# Minibinder interface review: a bacterial GCN5-related N-acetyltransferase

The target is a bacterial GCN5-related N-acetyltransferase: MMEWHWLPFQELSTVQLYAAMQLRQRVFVLEQTCVFQDADGIDLHSWHGLGYLPNGELGAYARIVPPGQAFHLPSIGRVVTAPELRGKSAGYELMQQAMAQTARLFPGHDVKIGAQAHLQRFYSRFGFQPVGELYDEDGISHIHMIAPAAP

The starting design is a 75-residue helical minibinder: DEILLFILRSFIEDYEEKAEGMSEEDRKRYKKKFERKLKRIIRDALSFGYSKEEIKEVMKKMKGKQAKLVKKYLQ

The binder lays helix 2 across a site lined by the target's V79, L119 and F122, with polar E31, Q32 and R86 and the D138 loop around it. Helix 1 rests near the target's H118, and helix 3 reaches R121. All structures and binding changes here come from computational prediction, with nothing measured at the bench.

Each mutant is made from the best design so far, called the template, and compared with it. Mutations are always in the binder.

## Along helix 2

The first mutant combines K37F and G49Q. K37 hydrogen-bonds to the backbone of the target's D138 and lies against I140, while the backbone of G49 bonds to R121. Computed binding goes down sharply, and no reliable pose emerges. Phenylalanine cannot donate lysine's hydrogen bond, and glutamine may be too bulky beside R121; either could be responsible.

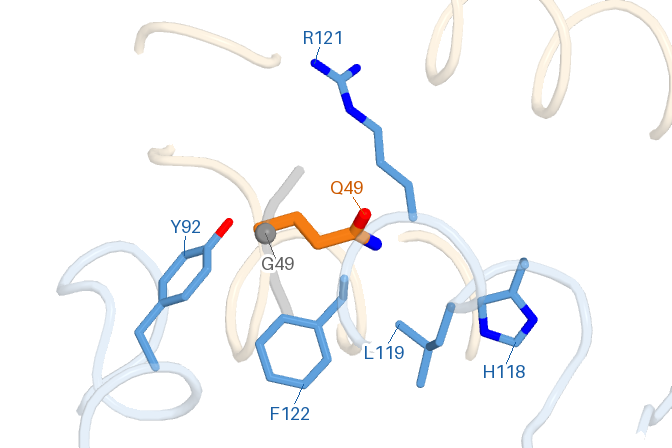
G49Q, with the old side chain in gray, the new one in orange, and target residues including Y92, R121 and F122 in blue. In every panel, a dashed line is a polar contact in that particular model; the text follows the consensus of the predictions, so the two can differ.

R40L is paired with G49A. R40 rests on the target's Q32 and C34 and hydrogen-bonds to Q116; G49 holds the backbone bond to R121. Predicted affinity is about the same, so the template stays. L40 lies against E31 and Q32, and A49 keeps the R121 bond. The binder gains a salt bridge from K37 to D138 but loses packing on I140, changes that may offset each other.

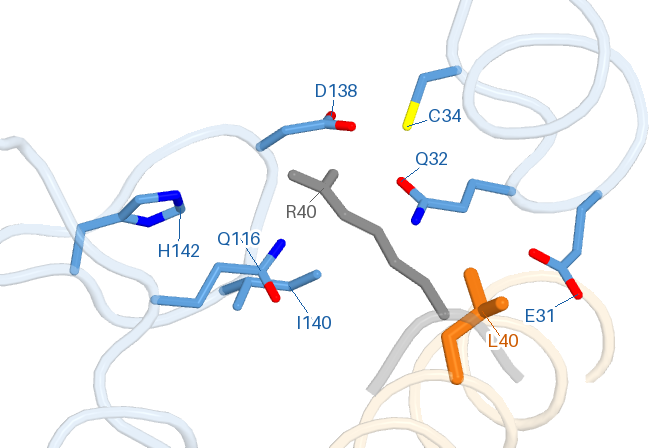
R40L near the target's E31, Q32, C34 and Q116.

R40Q changes the same neighbor of Q32, C34 and Q116, alongside K39L at a position with no stable target contact. Again computed binding hardly moves. Q40 touches only Q32, L39 stays off the target, and K37 pairs with D138. Taken with the leucine mutant, this suggests that R40's bond to Q116 is dispensable in this template.

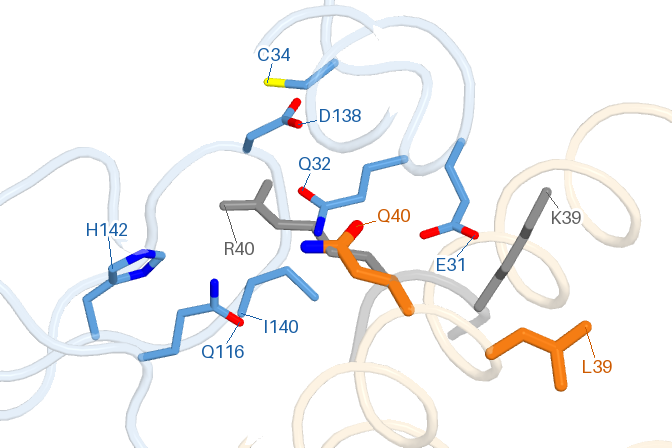
R40Q and K39L, with the target's Q32, C34 and Q116.

## The R86 rim and the central pocket

L4H alters a helix 1 residue that only grazes the target's H118, and S47E replaces a serine hydrogen-bonded to R86. The result is a large predicted loss, with no dependable placement of the binder. Glutamate might seem a natural partner for R86, but the target's acidic E31 is also nearby and could repel it. The histidine's share is unknown.

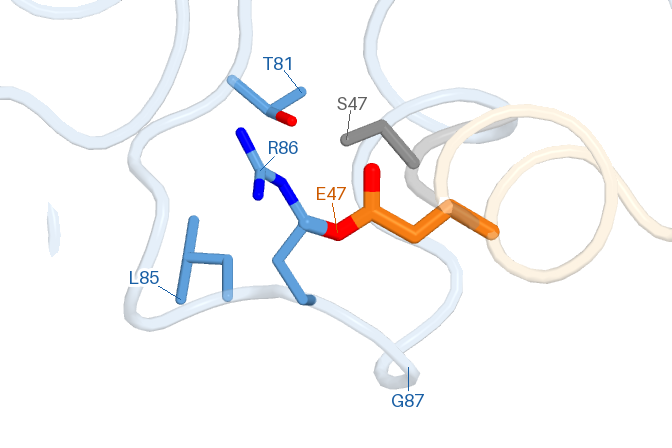
S47E beside the target's T81, L85, R86 and G87.

Next come K37H and F48M. K37 holds the D138 backbone, and F48 fills a pocket formed by the target's V79, T81, G91, L119 and F122. Predicted affinity is far lower, and the complex cannot be modelled with confidence. Histidine may be too short to reach the loop, while methionine gives up the ring's broad packing surface.

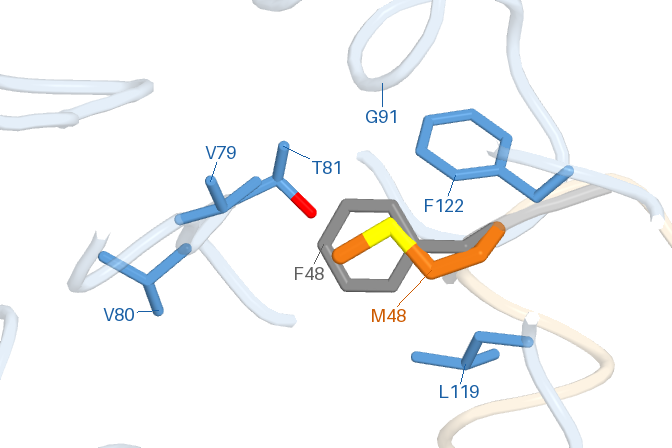
F48M among the target's V79, T81, G91, L119 and F122.

R43H and L46K both change residues that lean on the target's R86. R43 also bonds to R86 through backbone and forms a salt bridge with E31. Computed binding drops steeply, leaving no trustworthy pose. A mostly neutral histidine would weaken the E31 pairing, and lysine would put more positive charge beside R86, though the two effects cannot be separated.

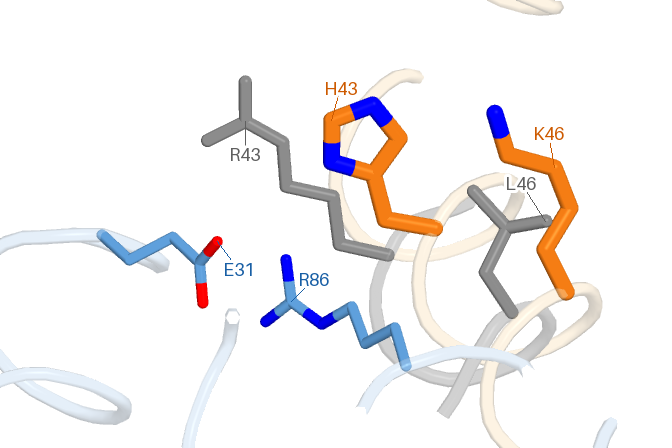
R43H and L46K, with the target's E31 and R86.

L4M, at the marginal H118 contact, comes with D44F. D44 hydrogen-bonds to the target's Q32 and Q116 and sits against L119. This mutant is a heavy predicted loss and has no convincing docked structure. D44F is the likelier cause, since it forces a large nonpolar ring into a partly polar space at the center of the interface.

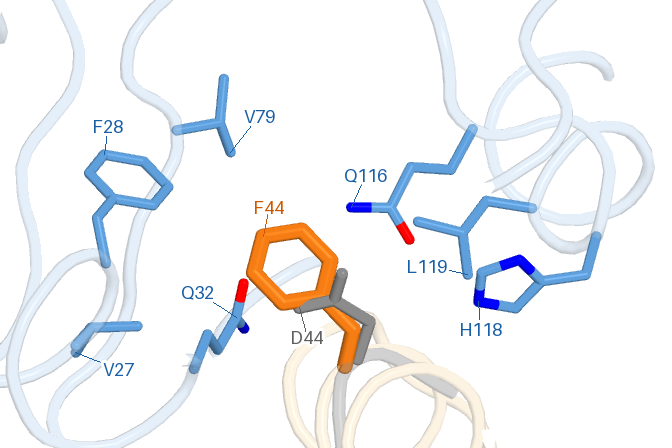
D44F amid the target's Q32, Q116, H118 and L119.

## The D138 loop, the pocket and the flanking helices

K37R is combined with A45S. K37 touches the target's I140 and the D138 backbone, whereas A45 merely brushes H118 and L119. Computed binding goes up, and this mutant becomes the template. R37 keeps the backbone bond and the I140 contact, adds a salt bridge to D138, and lies against G139. S45 remains marginal. Arginine's reach and multiple hydrogen-bond donors plausibly explain the gain, although neither mutation is tried alone.

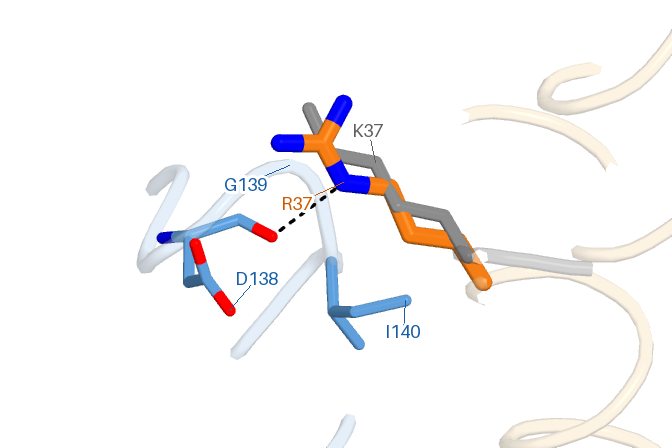
K37R at the target's D138, G139 and I140.

R43W replaces the partner of the target's E31 and R86, and F48M replaces the pocket ring, which now also touches V80. Predicted affinity is lower. W43 rests on E31 and R86 without a salt bridge, and M48 retains V79, L119 and F122 but loses V80, T81 and G91. Both losses probably count. Since methionine permits a pose here, K37H may have contributed to the earlier collapse, though the templates differ.

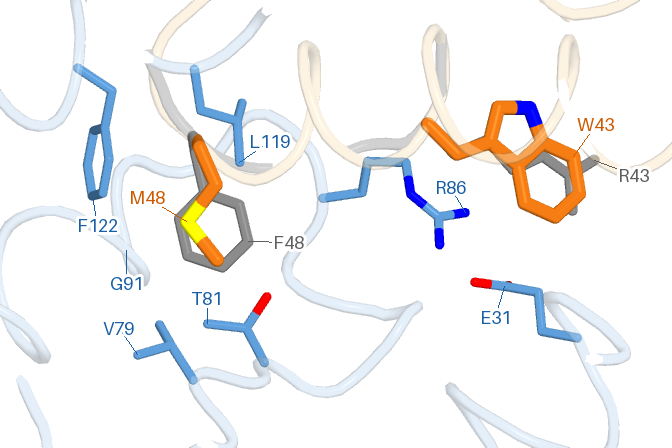
F48M and R43W, with the target's E31, V79, R86, L119 and F122.

I3L and I41A change two isoleucines: I3 contacts the target's Q120, and I41 lies on H118 and I140. Computed binding falls a long way, and the binder's position becomes uncertain. Leucine preserves size, whereas alanine removes most of a side chain, so a gap against H118 and I140 is the more plausible explanation.

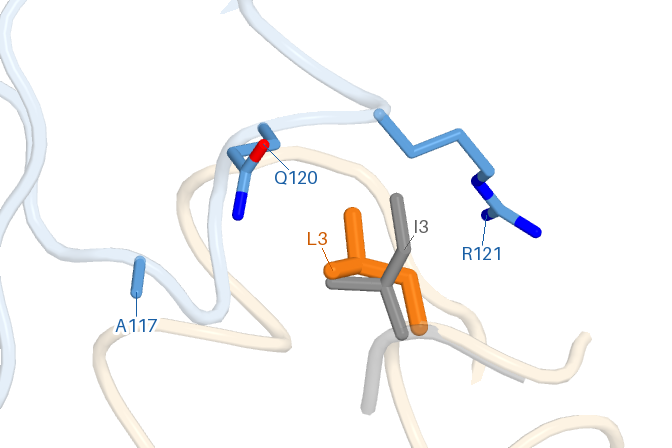
I3L laid onto the earlier design's pose, near the target's A117, Q120 and R121.

R37K restores lysine at the salt bridge to the target's D138, while I41L reshapes the residue on H118 and I140. The pair gives a predicted loss. K37 keeps the backbone bond and loop packing but not the salt bridge. L41 retains both neighbors and adds a backbone bond to H118, while R40 loses Q116. This fits a preference for arginine at 37, but leucine may share the cost.

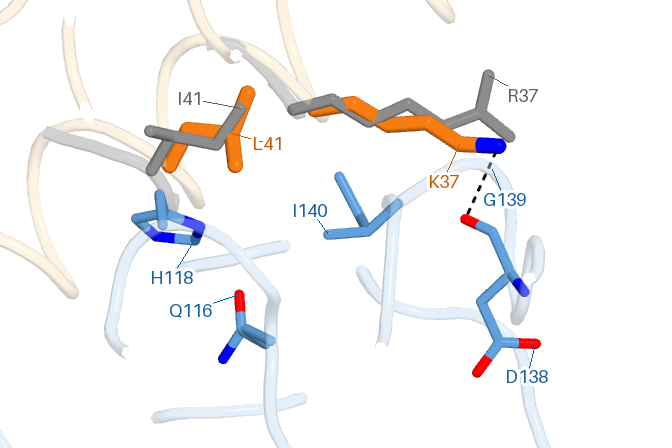
R37K and I41L, with the target's H118, D138, G139 and I140.

L4F and F48W enlarge the residue that skims the target's H118 and the one that fills the pocket. Computed binding goes down. F4 now packs against H118, but W48 loses V80 and T81, and the binder's I3 and R43 give up contacts with Q120 and R86. The larger indole may fit the pocket less well and nudge the helix, or F4 may disturb helix 1.

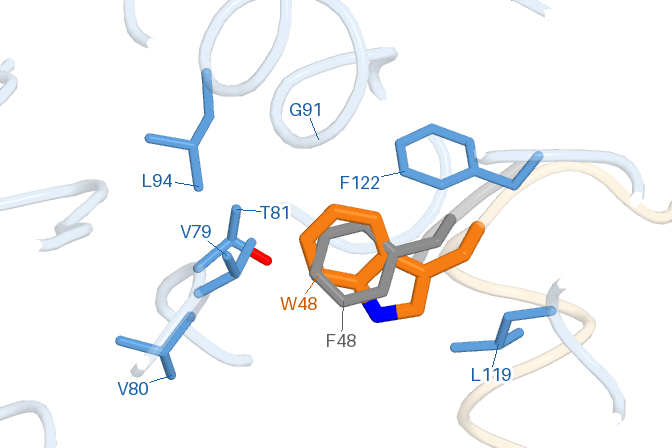
F48W among the target's V79, V80, T81, L119 and F122.

F6Y adds a hydroxyl to a ring that scarcely reaches the target's L134, and E54D shortens the acid paired with R121. Predicted affinity is lower than the template's. Y6 makes no consistent contact, and D54 keeps the salt bridge. These small contact changes do not explain the loss.

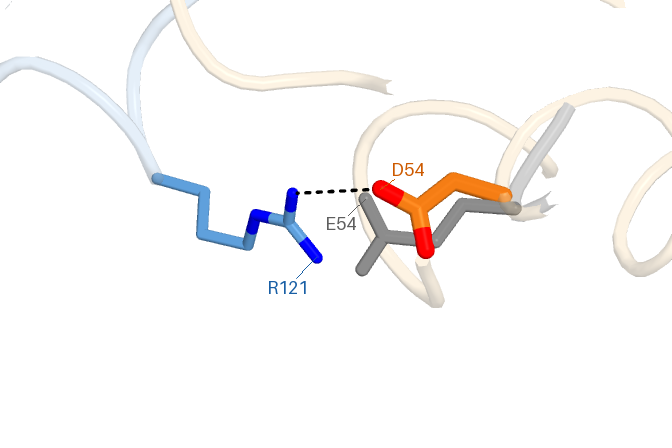
E54D and the target's R121.

## Around V79 and T81

D44T comes with F48Y. D44 bonds to the target's Q32 and Q116, and F48 occupies the pocket between V79 and F122. The mutant shows a predicted gain and takes over as the template. T44 rests on Q32 and hydrogen-bonds to H118. Y48 keeps much of the ring packing and adds hydrogen bonds to the backbone of V79 and T81. Its hydroxyl may satisfy polar groups in the pocket, and threonine may be easier to bury than aspartate; the credit cannot be divided.

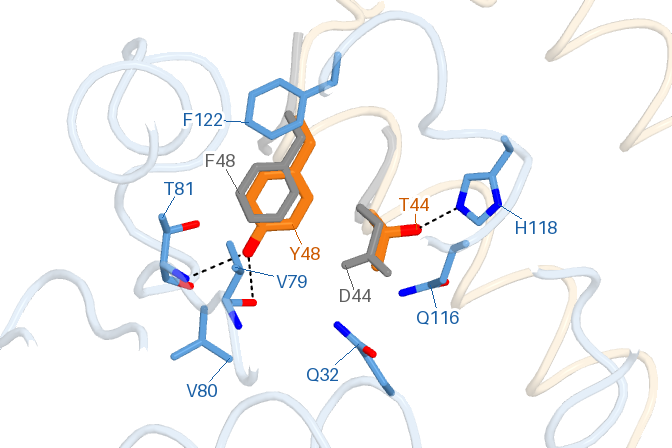
F48Y and D44T, with the target's Q32, V79, T81, H118 and F122.

R40T and Y48E follow. In this template R40 touches the target's Q32, C34 and I140 and pairs with D138, while Y48 packs and hydrogen-bonds in the pocket. Predicted affinity is much lower, and the pose shifts. T40 keeps only Q32, and E48 only L119 and F122. Position 40 tolerated earlier changes, so a charge in the largely nonpolar pocket is the main suspect, though losing R40's D138 bridge could add to it.

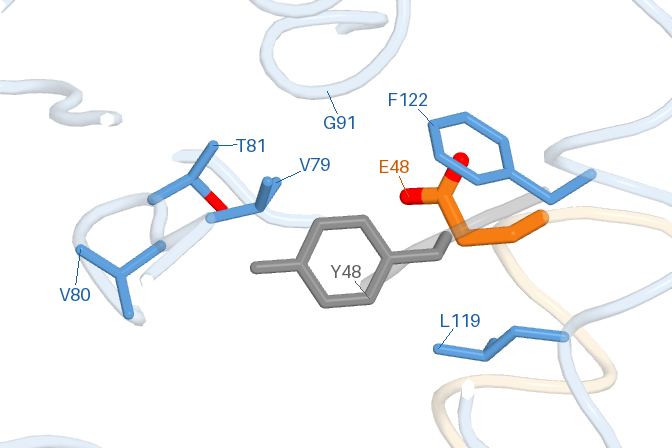
Y48E among the target's V79, T81, L119 and F122.

S47K is paired with G49A. S47 hydrogen-bonds to the target's R86, and G49 to R121 through its backbone. Computed binding goes up, so both mutations are kept. K47 forms a salt bridge with E31, lies along T81, and bonds to its side chain and backbone. A49 keeps the R121 bond. The backbones of L46 and Y50 now bond to K88, while L46 leaves R86 and Y48 leaves V79. Lysine probably drives the gain, since G49A appeared earlier in a neutral mutant, and its pairing with E31 fits the glutamate mutant's loss.

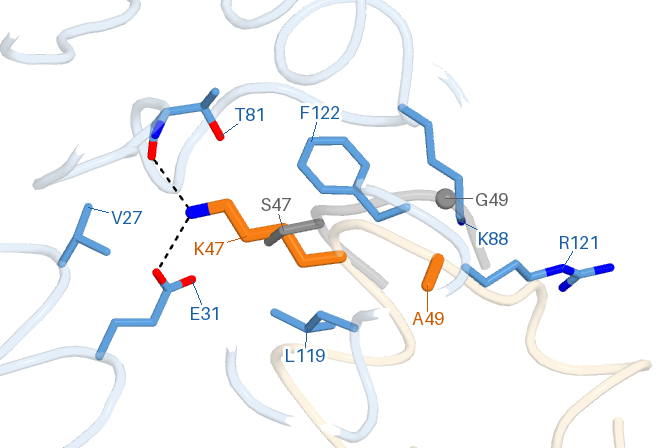
S47K and G49A, with the target's E31, T81, K88 and R121.

## What this target wants from a binder

The best design carries K37R, D44T, A45S, S47K, F48Y and G49A: DEILLFILRSFIEDYEEKAEGMSEEDRKRYKKKFERRLKRIIRTSLKYAYSKEEIKEVMKKMKGKQAKLVKKYLQ

Its predicted binding is far better than that of the starting design, and its interface is modelled with confidence.

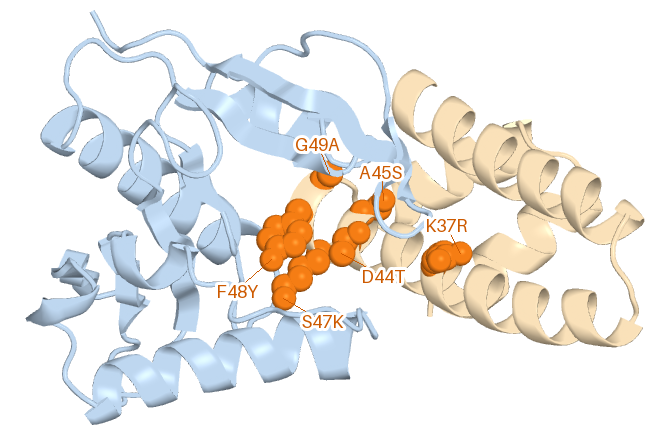
The final complex, with the target in pale blue, the binder in pale orange, and side chains that differ from the start as orange spheres.

The predictions favor an interface carried by helix 2, with long basic side chains facing the target's acids: arginine at 37 for D138 and lysine at 47 for E31 and T81. Between them, they favor isoleucine at 41 against H118 and I140, and a small polar residue such as threonine at 44. Position 48 does best with tyrosine or phenylalanine against L119 and F122. Tyrosine's hydrogen bonds are not evident in the final model, so ring packing is the steadier feature.

At the edges, the favored design keeps I3 and I7 against the target's Q120, A117 and H118, and a small residue at 49 that joins Y50 and E54 around R121. Binder positions 39 and 40 look more permissive.

The predictions argue against rings at 37, bulk at 44 or 49, alanine at 41, acids at 47 or 48, methionine or tryptophan at 48, and histidine or tryptophan at 43. Every mutant carries a pair of mutations, so each of these preferences remains an inference.